Side-chain changes in a nanobody against DinB

The target was the damage-inducible protein DinB from a Rhodothermaceae bacterium: MSIDPLDLAFGDMEYEFAVTRKMLSRVPDDCFDWRPHDKSWTMGQLACHVVDLLWWGVITLEEDGIDMSQPWPKTEASTQAELMAKYEGNEKQLREVLDRTTMGTLEEPWTLSYGEQVFFTEPKWVVFRRFVISHVVHHRAQLSVYLRMNDVPLPGSYGPSADEN

The starting binder was a 118-residue nanobody: QVQLQESGGGLVQAGGSLRLSCAASAAISSFDVVGWYRQAPGKERAAAAAATNDGNTWAADSVKGRFTISRDNAKNTVYLQMNSLKPEDTAVYYCAAIDVFEFRPQYWGQGTQVTVSS

Predicted starting complex, target first:
């Protein structure tokens, strides 16, 4: 059996998003304003950012770039229920876009800019892999530390946690 | 968290000038973009002007030629020189700093009010 290029590039996505969903579902309502340090994001800011990364995935696949000088949606959840509702909406939208995404789409250029200032142009699959999937895992790992510091039981990620299999 | 603090806002007559300052608690050279956003009453917050770490600047069409952004890395300060002010420029002005890997401004100041009377 030959390896499908889409599975090779993105085959871990379902696993990573499933773990991310479990992690976000653990954020306690009374911890949204908590931060580990004055120079760090709050737990709420970090969790909302993780939710927004799925929406960036939609933009990566559906648009030809993003202009950071323009206003963009920002999740402003202040409860776990709000956070999870937004996550589920973004995940549903992302899955719908992925279902209609082709290899031709993934090879299309995508540009990050601020007005006329271009920062980079890369194929959509590079952007999605680097700035969506890997980025979710990166910030999810930060969130797991925040949760532990607040005595919240953690789900397993790449194996059991001290709290769960 | 990087702290950003704006100053220099106030009330000014149309045609006048103001200079806004934004002091940063960390080196502004560590951000890919620093900029000024504004939020007029009833409007979404929108970018007014920005400067990249490599020295390029950008300004929105509505303020181009009237607003000039500059940065002083030694003082960790970003400036917005606002000339030929119009009542339409009335807004709260926010300083912002951007890491491009986050695709949006990551740090905001608390804002400074600019009011331009006719």
């Amino acid at each position: 059996m030959s390896i499908d290029p889409l599975d090779l590039a993105f085959g871990d996505m379902e696993y990573e998003f499933a773990v991310t969903r479990k992690m976000l579902s653990r954020v306690p309502d009374d911890c949204f304003d908590w931060r580990p340090h004055d120079k760090s994001w709050t737990m709420g800011q970090l969790a909302c950012h993780v939710v927004d990364l799925l929406w960036w995935g939609v933009i990566t696949l559906e648009e030809d770039g993003i202009d950071m000088s323009q206003p963009w949606p920002k999740t402003e959840a202040s409860t776990q229920a709000e956070l999870m509702a937004k996550y589920e909406g973004n995940e549903k939208q992302l899955r719908e876009v992925l279902d209609r995404t082709t290899m031709g789409t993934l090879e299309e250029p995508w540009t990050l800019s601020y007005g006329e200032q271009v920062f980079f142009t890369e194929p959509k699959w590079v952007v999605f892999r680097r700035f969506v999937i890997s980025h979710v895992v990166h910030h999810r790992a930060q969130l797991s530390v925040y949760l532990r510091m607040n005595d919240v039981p953690l789900p397993g990620s790449y194996g059991p946690s001290a709290d769960e299999n | 968290q990087v702290q950003l603090q704006e100053s220099g806002g106030g009330l000014v007559q149309a045609g006048g000038s103001l200079r806004l300052s934004c002091a940063a608690s960390a080196a502004i050279s560590s951000f890919d973009v620093v900029g000024w956003y504004r939020q007029a009453p009833g409007k979404e917050r929108a970018a007014a002007a920005a400067a990249t770490n490599d020295g390029n600047t950008w300004a929105a069409d509505s303020v181009k030629g009237r607003f000039t952004i500059s940065r002083d890395n030694a003082k960790n300060t970003v400036y917005l020189q606002m000339n030929s002010l119009k009542p339409e420029d009335t807004a709260v002005y926010y300083c912002a700093a951007i890491d491009v890997f986050e695709f949006r401004p990551q740090y905001w100041g608390q804002g400074t009010q600019v009011t331009v009377s006719s």

All structures and outcomes here were computed, not measured. Residues are numbered sequentially along each chain, without an antibody numbering scheme.

On one side of the site, target strands presented L112, Y114, Q117 and F119 to the binder's CDR loops and its framework residue Y37. On the other, target helices met CDR3: binder E102 hydrogen-bonded to target H49, H135 and H139, flanked by binder F101 and F103, which lay against target F131. Each variant was made from the best design so far, called the template.

The first variant set V100P against the starting design, and the predicted advantage in binding went to the template. In CDR3, V100 had rested on target M68, L112 and F119. Proline restricts the backbone and removes its amide hydrogen, which may not have suited this version of the loop, but the variant could not be placed reliably on the target.

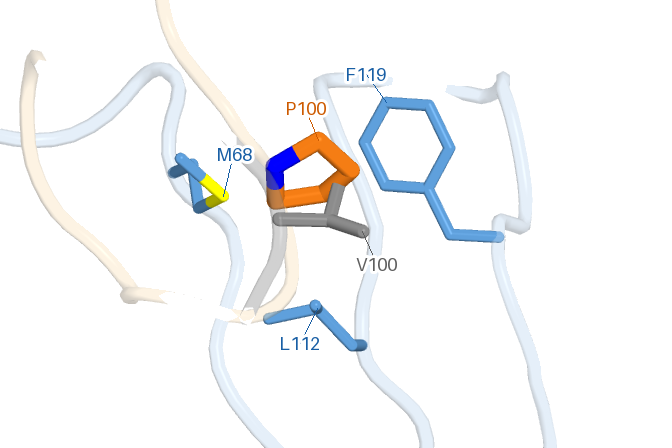
V100P beside target M68, L112 and F119, with the old side chain in gray, the new one in orange and target residues in blue. Only one of the repeated predictions is pictured each time, with dashes for its possible hydrogen bonds; the discussion ignores those that don't recur across predictions.

T52I, in CDR2, made the nanobody a better predicted binder. Threonine had touched target Q117 and F119. Isoleucine kept only Q117, while binder W58 gained a hydrogen bond to target E116. The larger, nonpolar side chain may have helped by adjusting how CDR2 sat on the strands. This variant became the template.

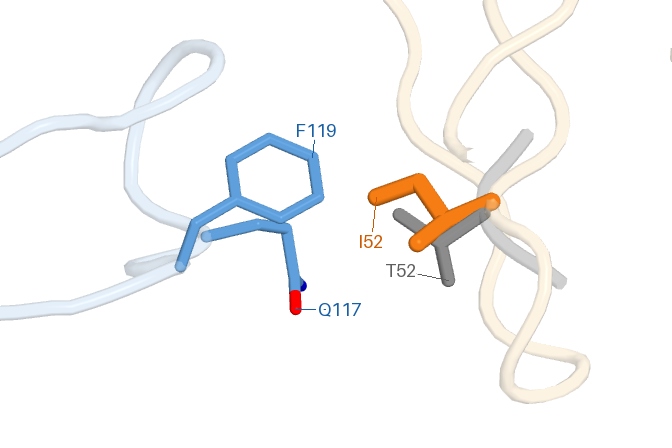
T52I beside target Q117 and F119.

A50D, R104K and Y107F together amounted to a large downgrade in predicted binding. Binder A50 had lain against target Y114, binder R104 had formed a salt bridge with target D52, and binder Y107 had hydrogen-bonded to target W41. No dependable complex emerged. Pressing a carboxylate against an aromatic ring or deleting a bonding hydroxyl could each be costly, but their effects were not separated.

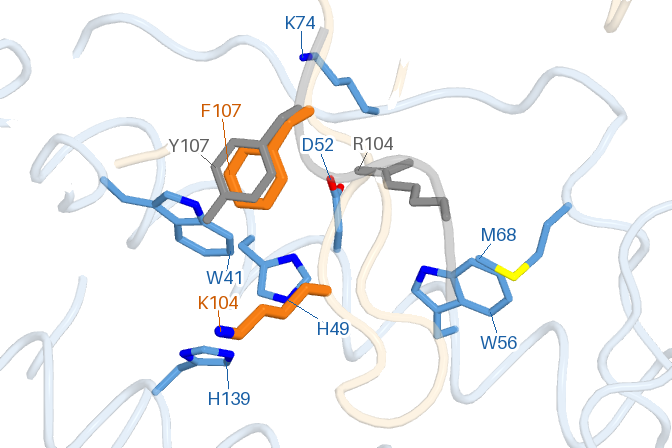
R104K and Y107F laid onto the template's pose, near target W41, H49, D52 and K74.

Applied to the template that now carried I52, V100P again disfavored predicted binding. Valine had contacted target L112 and F119, and the proline variant's position was once more uncertain. The change in CDR2 had evidently not made CDR3 receptive to proline.

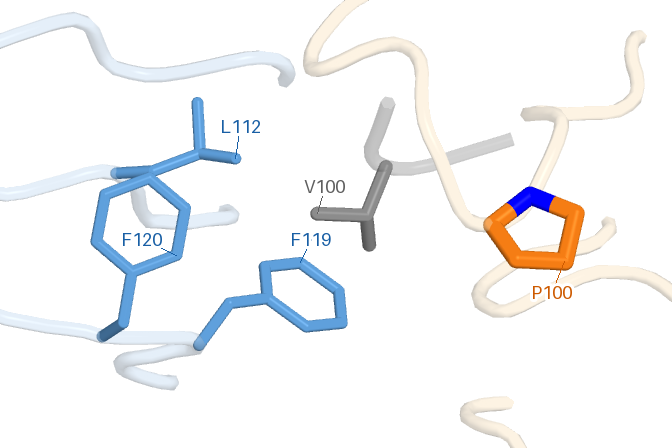
V100P laid onto the template's pose, near target L112, F119 and F120.

Incorporating R104Y left the expected affinity about the same. This CDR3 arginine had paired with target D52, hydrogen-bonded to the backbone of P73 and leaned on W72 and K74. Tyrosine kept target W72 and K74, added packing with H49 and W56, and hydrogen-bonded to H49. The new contacts seemed roughly to repay the lost ones, and the template kept R104.

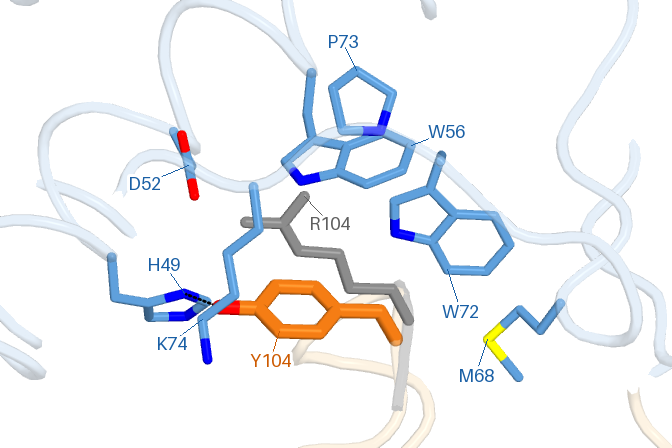
R104Y among target H49, D52, W56, W72, P73 and K74.

When D32Y was compared with the template, predicted binding favored the template. In CDR1, D32 had only grazed target F119, whereas tyrosine settled against M68 and F119. However, binder E102 lost its hydrogen bond to target H135. Added packing in one loop may have come at the expense of polar geometry in another.

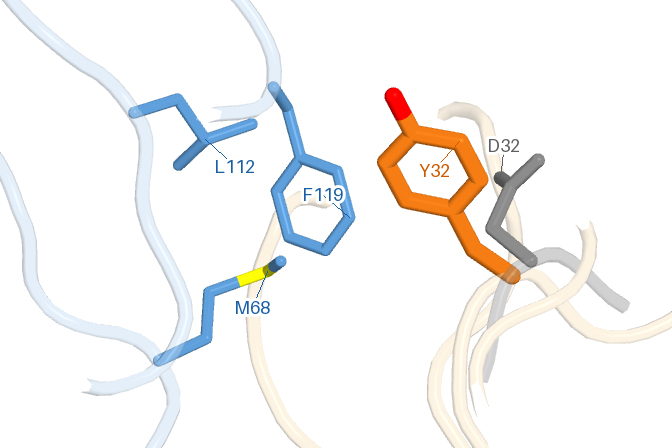
D32Y beside target M68, L112 and F119.

I98V, V100P and R104Y, all in CDR3, made the nanobody a worse predicted binder. The shorter V98 kept target M68 but lost Y114, P100 kept target F119 but lost L112, and Y104 reached only target K74. Binder Y37 also lost a hydrogen bond to the backbone of target M68. Contact thinned at every changed position, so no single change could be blamed.

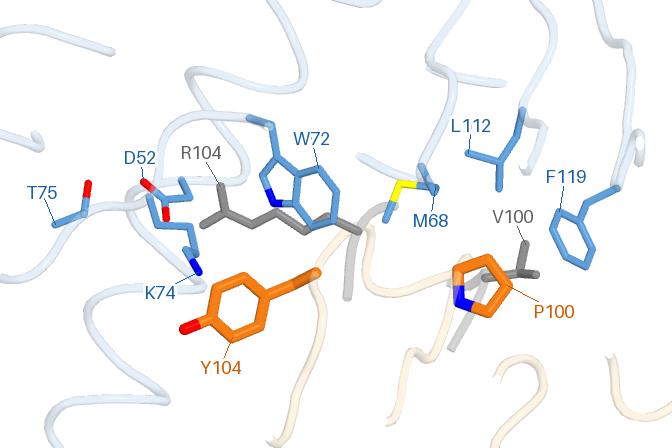
R104Y and V100P near target D52, W72, K74, L112 and F119.

The combination of V33I, I98R and Y107F was a steep downgrade in modelled binding. Binder V33 had touched target Y114 and F119, binder I98 had touched target M68 and Y114, and binder Y107 had bonded to target W41. A long, charged arginine plausibly suited that largely nonpolar patch poorly, although without a trustworthy structure this remained a guess.

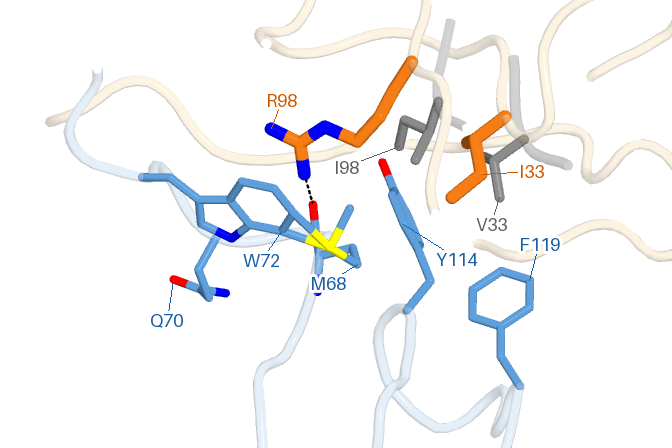
I98R and V33I near target M68, W72, Y114 and F119.

Introduced alone, I52K disfavored binding in the prediction. Lysine kept the contact with target Q117 and also reached F119, but the hydrogen bond from binder W58 to target E116 disappeared. This resembled the arrangement with threonine, suggesting that a nonpolar side chain here mattered more than simply touching F119.

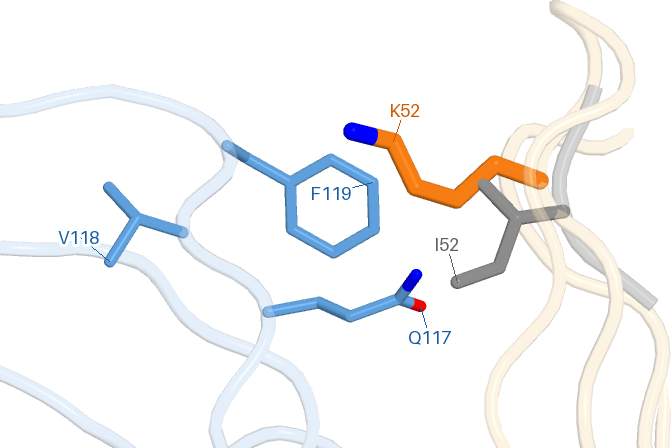
I52K beside target Q117, V118 and F119.

Incorporating I52F, F103L and Q106M boosted the expected affinity. Where isoleucine had met only target Q117, F52 spread across Y114, Q117 and F119, and binder D54 gained a hydrogen bond to Q117. In CDR3, L103 kept target W56 and F131 while exchanging W110 and L112 for L53 and H135, and position 106 moved from target W41 to W72. Hydrogen bonds from binder Y37 to the target M68 backbone and from binder E102 to target H135 were lost. A broad ring on the aromatic strand surface may have outweighed those losses, though its share was not isolated. All three changes entered the template.

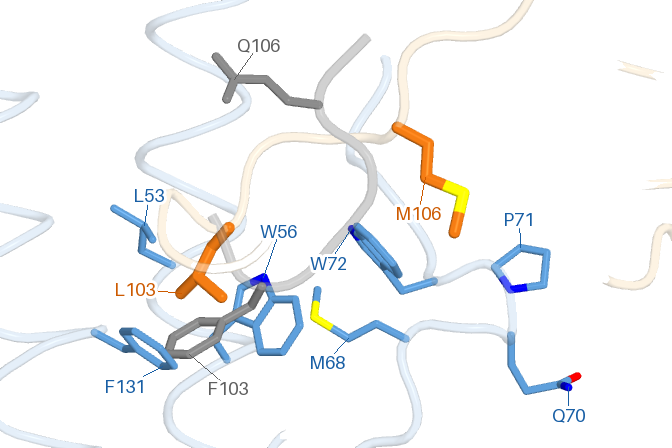
F103L and Q106M near target L53, W56, W72 and F131.

With D32N, V100P and R104Y set against this new template, the predicted advantage went to the variant. Binder position 32 made no lasting target contact before or after. P100 held target M68 and F119 but gave up L112, and Y104 lay against target W41, H49 and K74, where arginine had by then touched only W41. Binder W58 gained target S69, F101 gained target F131, and E102 gained a hydrogen bond to target H49. Binder Y37 and I98 stopped packing against target Y114, as did binder L103 against target F131.

All three changes were carried forward. On earlier templates V100P alone had hurt and R104Y alone had tied, so the remodelled CDR3 or the removal of charge at position 32 may have altered their value. The contacts did not settle which.

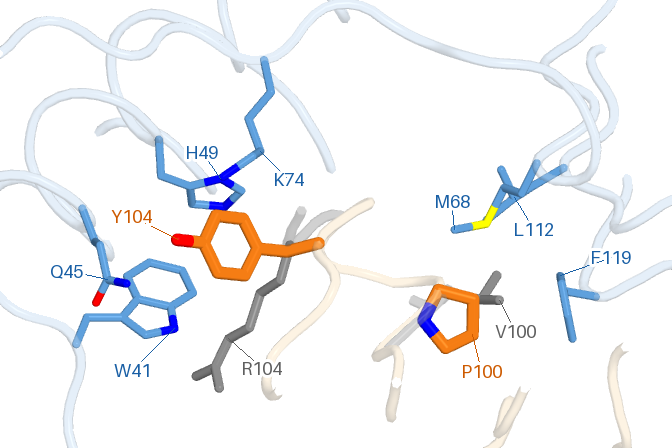
R104Y and V100P near target W41, H49, M68, K74 and F119.

F52S, P100I and Y104R made the nanobody a far worse predicted binder, with no credible placement on the target. Serine removed the ring that had covered target Y114, Q117 and F119, isoleucine replaced the proline on target M68 and F119, and arginine replaced the ring beside target W41, H49 and K74. Disturbing both sides of the interface at once was a likely cause.

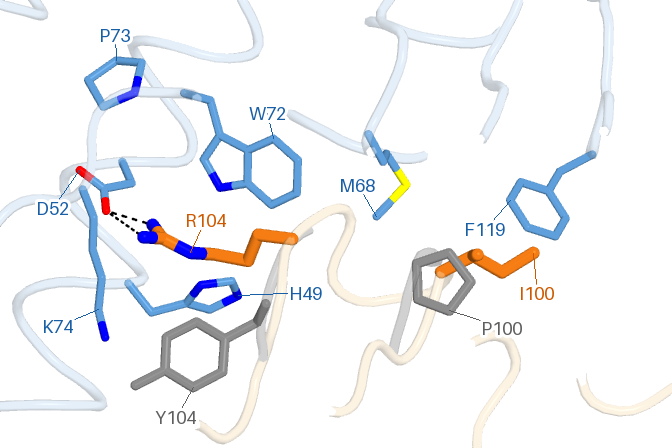
Y104R and P100I near target H49, D52, M68, K74 and F119.

Taken together, F52L, F101H and E102G were a large downgrade in computed binding. L52 kept target Y114 and Q117 but lost F119. H101 held none of phenylalanine's contacts with target F119, F120 and F131. G102, with no carboxylate to offer the target histidines, merely brushed F131. The nanobody shifted, bringing its Q3 to target R35 and K39 and its S25 to K39, while its Y37, D54 and N56 lost their hydrogen bonds to the strands. This suggested that the replaced residues had jointly anchored its orientation.

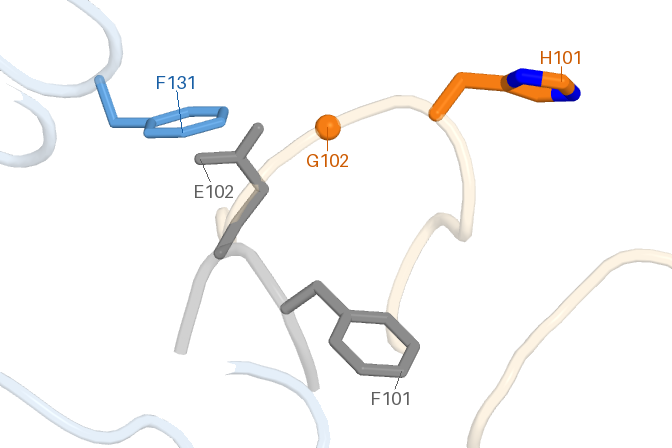
E102G and F101H near target F131, with the old binder laid onto the new pose.

Applied to the template, N56K disfavored predicted binding. The CDR2 asparagine had hydrogen-bonded to target Q117, which lysine scarcely reached. Binder Q1 gained contact with target R35, and binder A47 with target Y114, without making up the difference. A short amide, able to both donate and accept hydrogen bonds, probably matched the glutamine better than a long, flexible amine.

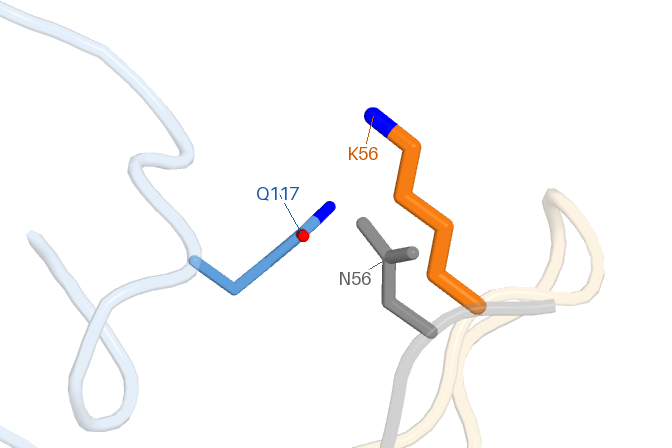
N56K beside target Q117.

Incorporating P105V raised the expected affinity greatly. The CDR3 proline had only skimmed target W72 and K74. Valine packed against W72, and binder L103 gained contact with the same tryptophan. Releasing proline's backbone constraint while supplying a branched nonpolar side chain may have let the loop close around the indole ring. This variant became the template.

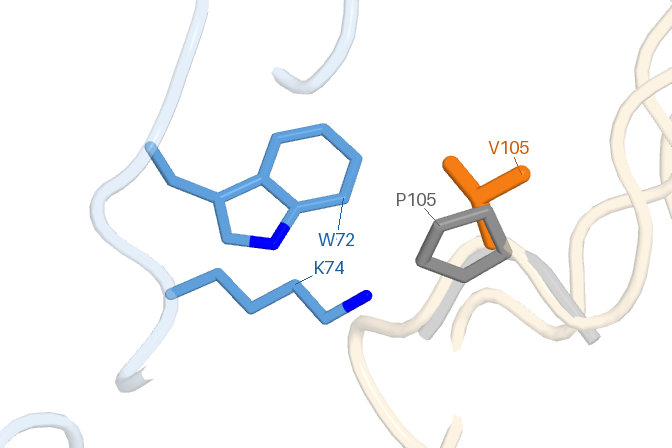
P105V beside target W72 and K74.

When F52G, W58I and Y104N were weighed against the template, the template held a large predicted advantage. G52 retained only a glancing touch on target Q117, and I58 kept target Y114 but lost S69. N104 hydrogen-bonded to target K74 in place of tyrosine's packing with W41, H49 and K74. Binder Y37 also lost its hydrogen bond to target Y114, and binder D54 and N56 lost theirs to target Q117. The aromatic rings may collectively have held these polar groups in position as well as covering surface.

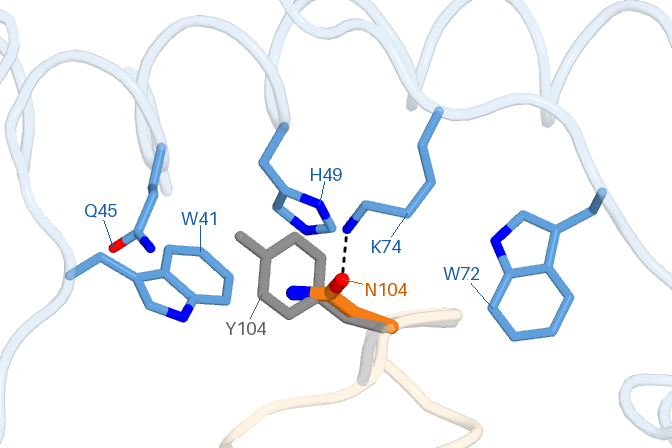
Y104N near target W41, Q45, H49, W72 and K74.

The best design overall carried D32N, T52F, V100P, F103L, R104Y, P105V and Q106M. It was predicted to bind far better than the start, with a confidently modelled interface.

Its sequence was: QVQLQESGGGLVQAGGSLRLSCAASAAISSFNVVGWYRQAPGKERAAAAAAFNDGNTWAADSVKGRFTISRDNAKNTVYLQMNSLKPEDTAVYYCAAIDPFELYVMYWGQGTQVTVSS

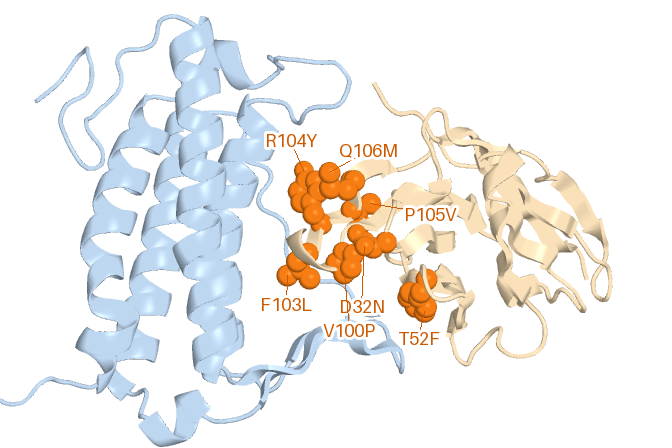
The whole final complex, with the target in pale blue, the binder in pale orange and the side chains that differ from the start as orange spheres.

At the target's strands, the predictions favored a sizeable nonpolar residue at binder position 52, with phenylalanine covering target Y114, Q117 and F119 in the best design. Binder V33, A50 and W58 supplied the surrounding packing, binder Y37 a hydrogen bond to target Y114, and the short polar D54 and N56 hydrogen bonds to target Q117.

In CDR3, the favored design kept the carboxylate of E102 at target H49, H135 and H139, and the ring of F101 on target F119, F120 and F131. The clearest single gain came from valine at binder 105, which joined L103 against target W72. Binder P100 and Y104 were favored only in combination with other changes. The predictions argued against lysine at binder 52 or 56, tyrosine at 32, and proline alone at 100 in the original CDR3. Less certainly, since those changes came in groups, they also argued against charge at binder 50 or 98, and against stripping away E102 or the aromatic rings at 52, 58, 101 and 104.